# Reading the interface between a minibinder and a metallo-hydrolase

We begin with a 67-residue minibinder, modelled with four strands and a helix, that has no reliable resting place on its target, an MBL fold metallo-hydrolase from Bacillales. Nothing here is measured: all structures and binding effects are computational predictions.

The target, possibly one domain of the protein: IAPSLPFIKRTLADAEELDVAGGLVVIHTPGHTEGHISLYHPMSKTLITGDAMLIRESTLQGPNPIQTPNLDQAYQSLARFAAFDIKRVICYHGGTYESGTLNEEIAQIVEMGPAK

The starting binder: QDYELLVRIELEPRPGSDHPPPPAELYLRKDRSAVLVYLDDGEGRGRSIELDAEEAREIFPPLFAAR

Predicted structure:
């Protein structure tokens, strides 16, 4: 594997895997912005959510309702994470969260939806 | 430069959208102490998370084997 080559431009289907860093999957997760994406790394089972989720008081939470213009869309986007076996999330707000039940935790957040 | 660009991902807009998603970038610090994950917030203000070497080795082991 030659990790030093930049990938400048590519059109990607939802959930397409890139042959970089041992495999990266791009997931379209609109809501915060129309073009928001999250990244999934299959080898480490790590989801980099970006602004799609946050960690606050050591608790994984859905998108920030104040900073997420299309909150319903953002919650629908989280449902796409069910396709992946997730053991770690990394969020822009709050950092890293690990759990053996992350898929269930995320599914519960999606089911409950926006609280207010 | 203290960082080497490893990946830049540019997406076309989704059907029905006029705007491409902002690019995502991964950088490796030249001393291999960290990986930086950068996403633009769509308003020209970038956000990044820096993973220290221990986290980065666990998450991206092929990068460290190749370097």
């Amino acid at each position: 594997i030659a990790p030093s080559l930049p990938f400048i431009k590519r059109t990607l289907a939802d959930a397409e895997e890139l042959d970089v860093a041992g495999g990266l999957v791009v997931i379209h997760t609109p809501g915060h912005t129309e073009g928001h994406i999250s990244l999934y790394h299959p080898m480490s089972k790590t989801l980099i959510t970006g602004d799609a989720m946050l960690i606050r008081e050591s608790t994984l939470q859905g998108p920030n309702p104040i900073q997420t213009p299309n909150l319903d869309q953002a919650y629908q986007s989280l449902a796409r994470f069910a396709a992946f076996d997730i053991k770690r999330v990394i969020c822009y707000h709050g950092g890293t969260y690990e759990s053996g039940t992350l898929n269930e935790e995320i599914a519960q957040i999606v089911e409950m939806g926006p609280a207010k | 430069q203290d960082y080497e660009l490893l990946v830049r991902i540019e997406l076309e807009p989704r059907p029905g959208s006029d705007h491409p998603p902002p690019p995502a970038e991964l950088y490796l610090r030249k001393d291999r102490s960290a990986v930086l994950v950068y996403l633009d917030d769509g308003e020209g203000r970038g956000r990044s998370i820096e993973l220290d070497a221990e986290e980065a080795r666990e998450i991206f082991p092929p990068l460290f084997a190749a370097r």

We compare each mutant with the parent sequence, meaning the best design so far. Every change is in the binder.

## Gln1→Ser

We first shorten a polar side chain at the binder's tip, where Gln1 has no contacts we can trust. Here's the takeaway: predicted binding holds steady. The mutant is no more settled on the target, so we keep the parent sequence.

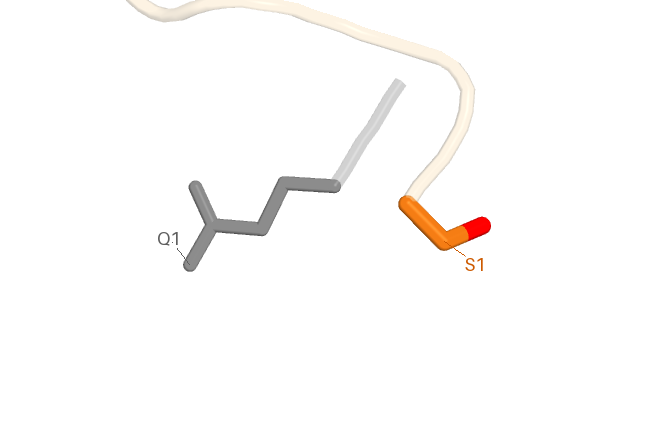
Gln1→Ser, with the old side chain gray and the new one orange; target residues, blue in these close-ups, are too distant to appear here. The close-ups each come from a single predicted structure, whose polar contacts are dashed; the description keeps to bonds found in a majority of the models.

## Ser17→Ala, Leu39→Tyr and Arg67→Trp

Ser17 and Arg67 lie in loops and Leu39 in the third strand, all without established partners. If these changes are applied, binding is expected to go down. The placement stays uncertain, so we can't single out a cause, and we drop all three.

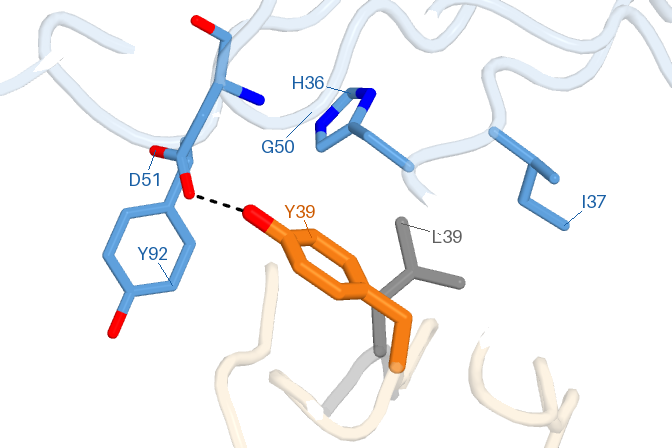
Leu39→Tyr, shown with target His36, Ile37, Asp51 and Tyr92.

## Ala66→Leu

Next we enlarge Ala66, a tail residue with no known partner. The computed verdict is neutral for binding. The extra hydrophobic bulk brings no dependable docking, and alanine stays.

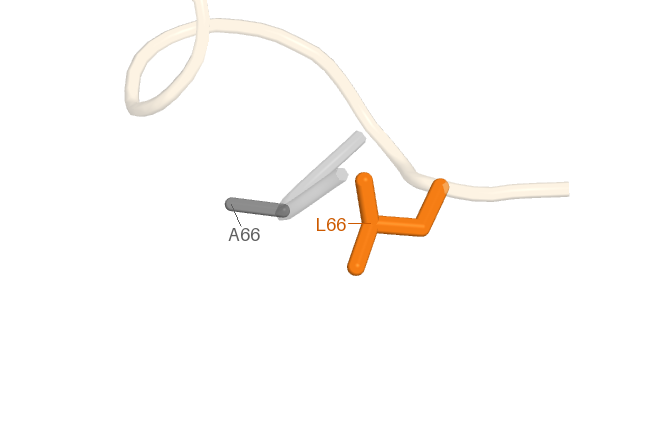
Ala66→Leu, with the old binder overlaid on the new pose and no target residue near enough to draw.

## Glu10→Asp, Arg47→Val and Ala53→Pro

These changes fall in the first strand, fourth strand and helix, with no reliable contacts to go on. As a result of them, predicted affinity is lost. Proline can strain a helix, but this mutant doesn't isolate that effect or give us a trustworthy complex. We discard it.

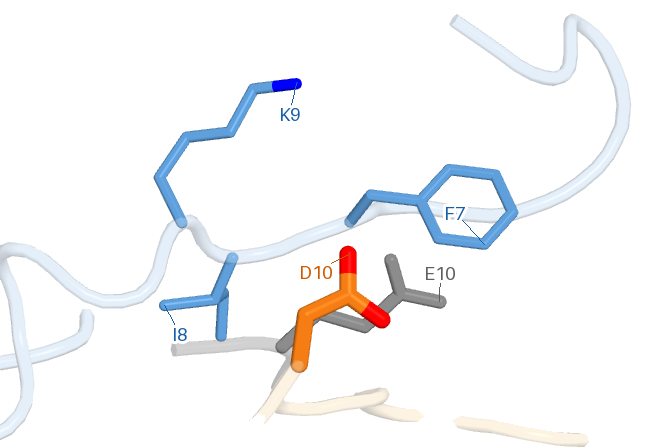
Glu10→Asp, shown with target Phe7, Ile8 and Lys9.

## Pro62→Glu

Pro62 sits in the loop after the helix, again without a defined partner. The change to glutamate is predicted to favor complex formation. We now have a credible pose, with Glu62 resting against target Ala21 and Gly22. Perhaps removing proline's rigid ring lets the loop adapt, while the flexible, polar side chain suits this surface. We carry Glu62 forward.

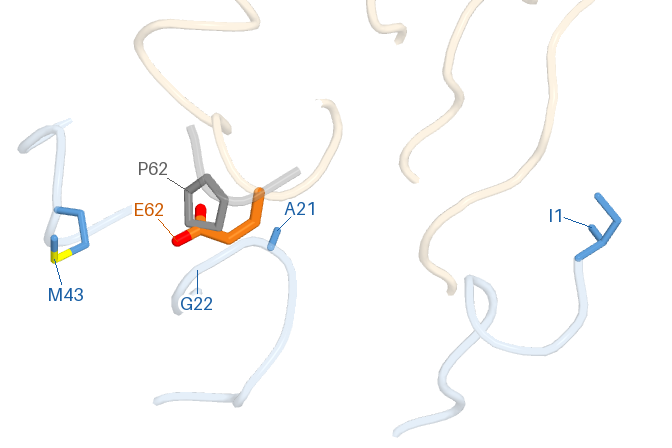
Pro62→Glu, shown with target Ile1, Ala21, Gly22 and Met43.

## Glu62→Tyr

Now we put an aromatic ring where glutamate meets target Ala21 and Gly22. If the binder takes on this change, its modelled engagement is impaired. The pose becomes uncertain again. Tyrosine also removes proline's constraint, so backbone freedom alone seems insufficient; glutamate's shape or charge probably matters. Glu62 stays.

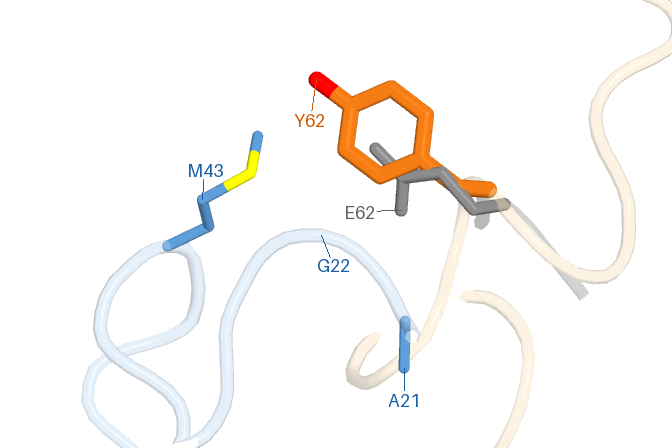
Glu62→Tyr, shown with target Ala21, Gly22 and Met43.

## Ala24→Ile

Ala24, in the second strand, just grazes target Ile37. The takeaway for isoleucine is that predicted binding deteriorates. The binder loses its defined placement, possibly because a branched side chain needs more room than this spot offers. We keep alanine.

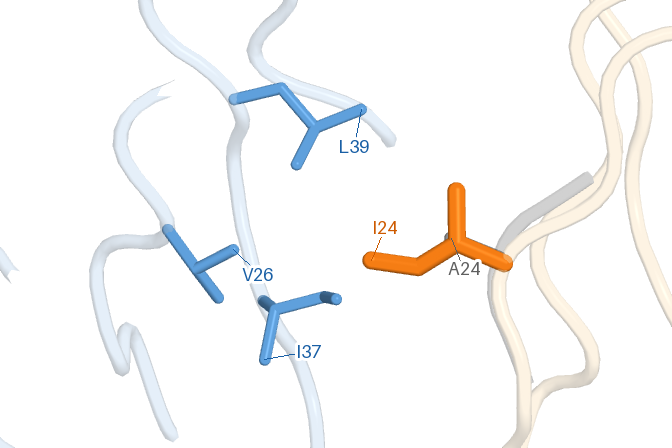
Ala24→Ile, shown with target Val26, Ile37 and Leu39.

## Leu6→Ile

Leu6, in the first strand, brushes target Leu5 and Pro6. If we apply this change, binding is expected to stay flat. Isoleucine makes the same light contact, as we might anticipate from a side chain of equal size. The parent sequence stands.

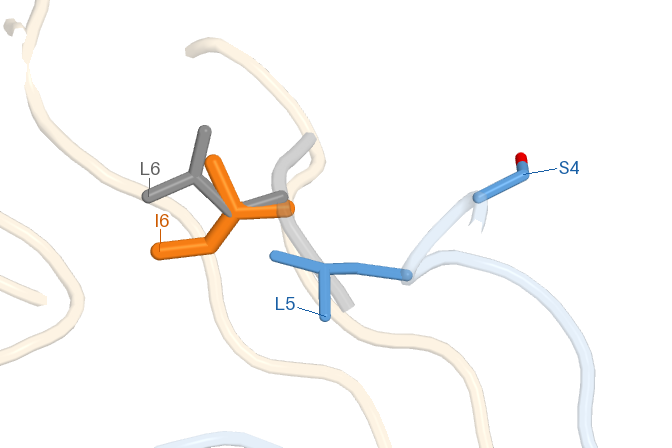
Leu6→Ile, shown with target Ser4 and Leu5.

## Leu6→Val

We try a smaller residue at that same glancing contact with target Leu5 and Pro6. The computed verdict is stabilizing for binding. The local contacts look unchanged, but binder Glu10 gains a backbone hydrogen bond with target Arg10, while binder Ile49 leaves target Cys91.

Valine's branching near the backbone suits strands, but isoleucine shares that feature, so smaller size may be what helps the chains pair. Val6 joins the parent sequence.

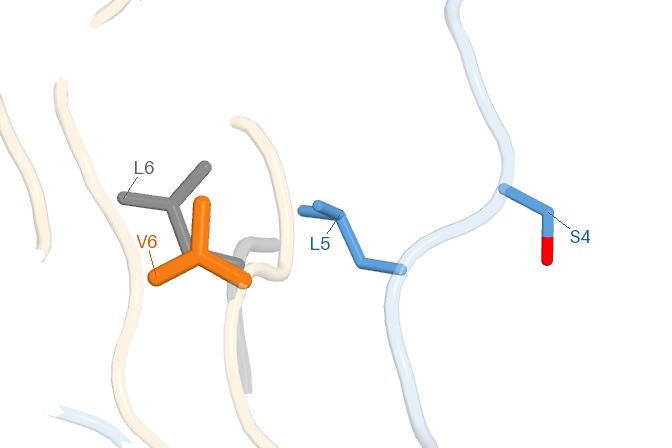
Leu6→Val, shown with target Ser4 and Leu5.

## Arg47→Lys

Arg47, in the fourth strand, forms a salt bridge with target Asp51, lies against target Tyr92 and hydrogen-bonds to it through the backbone. As a result of the change, predicted affinity is gained.

Lysine retains the bridge and the packing, though not the hydrogen bond. Binder Asp40, Ile49 and Phe60 pick up contacts with target Thr33, Cys91 and Leu24, respectively. A slimmer positive side chain may let these surfaces settle together. We keep Lys47.

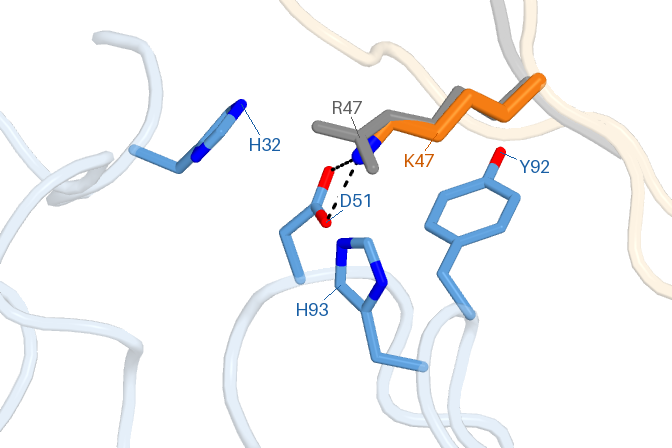
Arg47→Lys, shown with target His32, Asp51, Tyr92 and His93.

## Ile59→Val

In the helix, Ile59 rests against target Thr46 and Arg88 and makes a backbone hydrogen bond to target His41. Valine is predicted to leave complex formation unaffected.

It keeps these interactions and adds a backbone bond to target Ser44. However, binder Glu62 loses its bond to target Gly22, and binder Glu58 approaches the like-charged target Glu98. Gains and losses may cancel, and isoleucine stays.

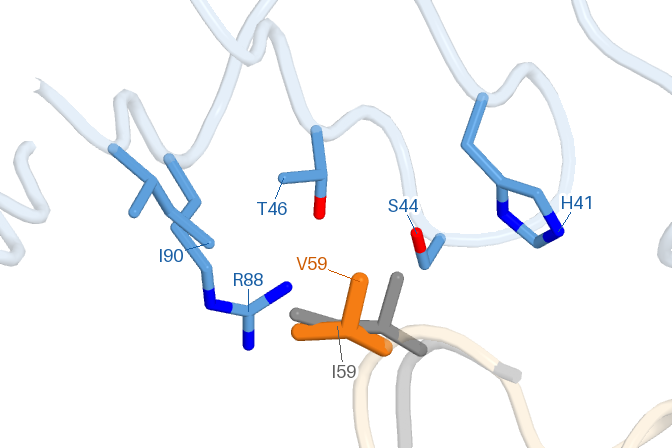
Ile59→Val, shown with target His41, Ser44, Thr46 and Arg88.

## Ile9→Val

We make the same trim in the first strand, where Ile9 nestles against target Leu18 and Val26. If the binder takes it on, modelled engagement is severely impaired.

Valine reaches Leu18 but not Val26. Other contacts rearrange: binder Leu11 now meets Val26, while binder Asp40 loses its hydrogen bond and packing with target Thr33. In this pose, the longer side chain may hold the surrounding interface in place. We keep Ile9.

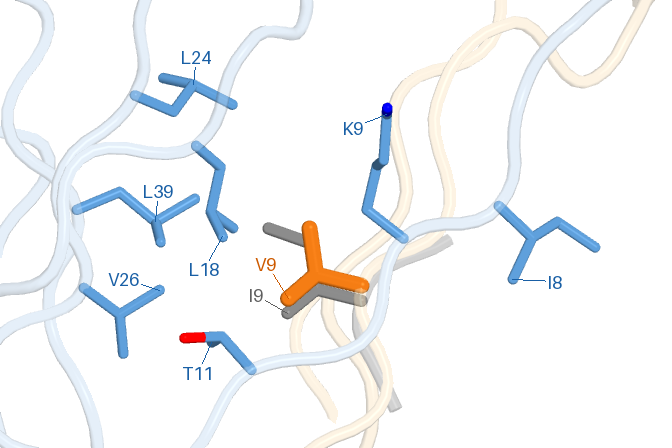
Ile9→Val, shown with target Leu18, Leu24, Val26 and Leu39.

## Pro23→Phe

Pro23, in the second strand, has no lasting contact with the target. The takeaway for phenylalanine is that predicted binding improves.

The ring only skims target Ile37, but the whole pose shifts. Binder Val6 gains a backbone hydrogen bond with target Ile8, and binder Val7 moves from target Val20 to Leu24. Some packing on target Ile37 and Gly35 is lost, and binder Arg8 nears the like-charged target Lys9. The benefit probably comes from reseating the binder and extending the strand pairing. Phe23 goes forward.

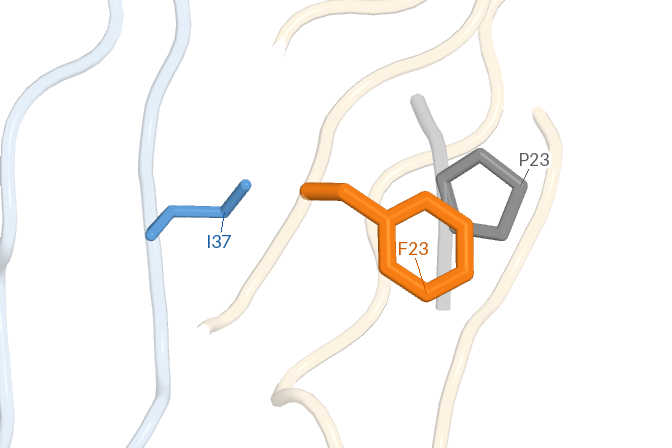
Pro23→Phe, shown with target Ile37.

## Leu5→Pro, Glu58→Arg and Ile59→Val

Leu5, in the first strand, leans on target Phe7. In the helix, Glu58 forms a salt bridge with target Arg88 but lies near the negative target Glu98. Ile59 touches target His41, Thr46 and Arg88, with a backbone hydrogen bond to His41. If all three changes are applied, binding is expected to go up.

Pro5 still meets Phe7, and binder Glu4 and Val6 gain packing on target Ser4 and Leu5. Arg58 removes the repulsion with Glu98 but gives up the bridge, lying against Arg88 despite their shared charge. Val59 keeps Thr46 and makes backbone bonds to target His41 and Ser44.

Valine alone made no clear difference in an earlier parent sequence, and we can't divide the credit here. We keep all three.

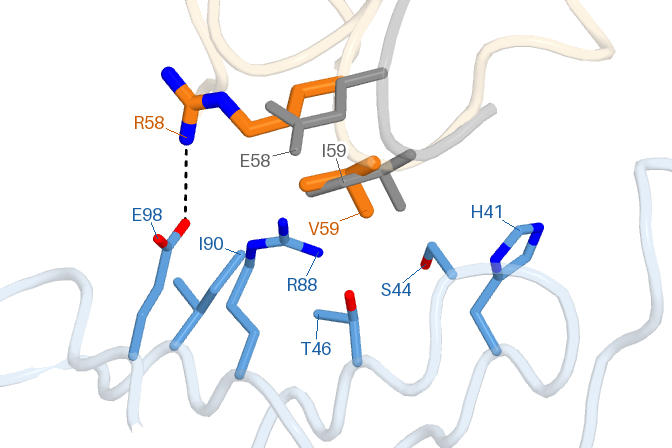
Ile59→Val and Glu58→Arg, shown with target His41, Ser44, Thr46, Arg88 and Glu98.

## Ile9→Val in the shifted pose

Ile9 now sits among target Leu12, Leu18, Leu24 and Val26. The computed verdict on valine is neutral for binding.

It gives up Leu18 and Leu24 but holds Leu12 and Val26, while binder Val7 regains target Val20. Keeping Val26, along with this neighboring support, may explain why the earlier penalty disappears. The cost of a change evidently depends on its setting. Ile9 stays.

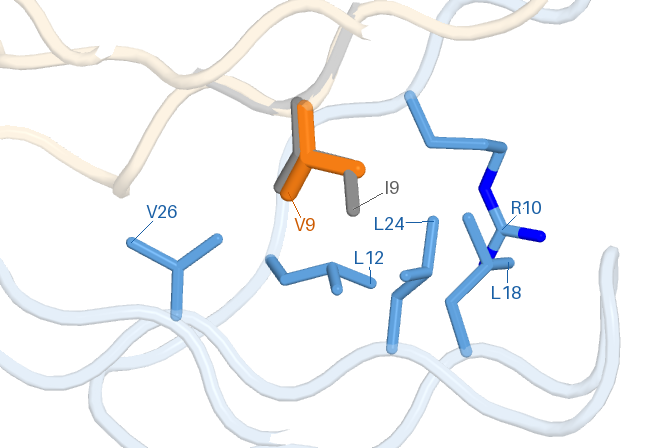
Ile9→Val, shown with target Leu12, Leu18, Leu24 and Val26.

## His19→Tyr

His19, in a loop, lies against target Glu34. As a result of this change, predicted affinity is neither gained nor lost. Tyrosine makes the same contact, suggesting that either ring will serve. We retain histidine.

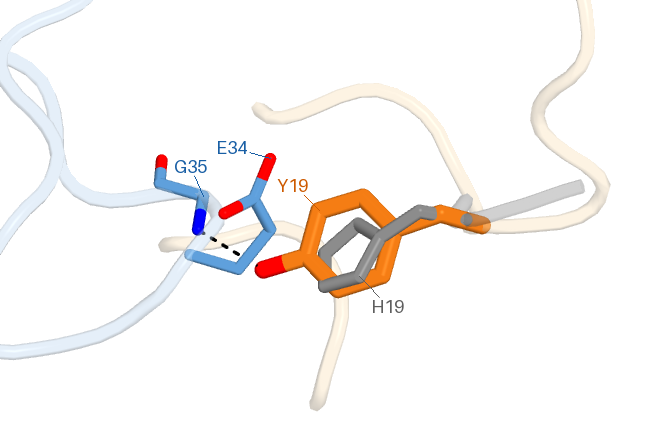
His19→Tyr, shown with target Glu34 and Gly35.

## Glu4→His, Arg8→Phe and Leu39→Ile

Glu4 touches and hydrogen-bonds to target Ser4. Arg8 lies against target Phe7 and Lys9, its backbone pairing with target Ile8 and Arg10. Leu39 meets target Ile37. Together, the changes are predicted to disfavor complex formation.

Phe8 and Ile39 preserve their predecessors' contacts, but His4 loses Ser4 and merely brushes target Pro3. Binder Arg58 also slips off target Arg88. The missing hydrogen bond is a plausible cause, though it isn't tested alone. We set this mutant aside.

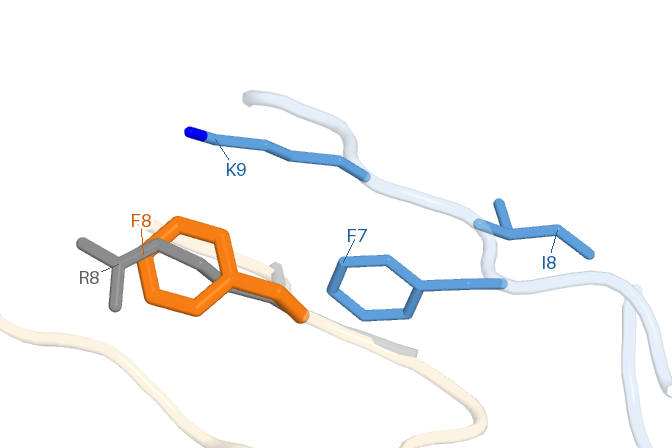
Arg8→Phe, shown with target Phe7, Ile8 and Lys9.

## What this target wants

Our best design carries Leu5→Pro, Leu6→Val, Pro23→Phe, Arg47→Lys, Glu58→Arg, Ile59→Val and Pro62→Glu. It is predicted to bind far better than the start, with a confidently modelled interface.

Its sequence: QDYEPVVRIELEPRPGSDHPPPFAELYLRKDRSAVLVYLDDGEGRGKSIELDAEEARRVFPELFAAR

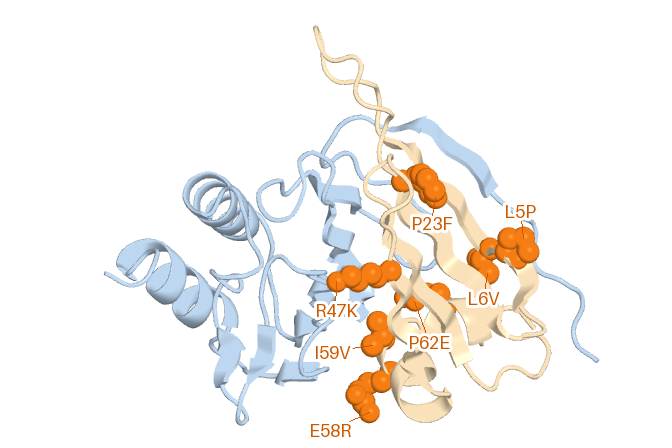
The whole final complex, with the target pale blue, the binder pale orange and side chains that differ from the start as orange spheres.

The predictions favor a binder that pairs strand to strand with this target. The backbone of binder residues 6, 8, 10 and 12 bonds along target Ile8, Arg10 and Leu12, with compact valine preferred at position 6. Beside them, binder Val7, Ile9 and Leu11 cover a hydrophobic patch around target Leu18, Leu24 and Val26. Isoleucine is the safer choice at 9.

Further hydrophobic contacts come from binder Leu39 on target Ile37, and binder Ile49 and Leu51 on target Ile90. At the helix's end, binder Val59 meets target Thr46, though isoleucine also fits. Phenylalanine is favored over proline at 23, probably indirectly.

Among polar residues, the predictions favor lysine at 47, facing target Asp51, and glutamate at 62, which ends up beside target Ala21 and Gly22 and hydrogen-bonded to target His41. Binder Arg14 pairs with target Glu34, and binder Glu4 with target Ser4, although neither is tested alone.

What the predictions discourage is proline or tyrosine at 62, isoleucine's bulk at 24, and shortening position 9 when it costs the contact with target Val26.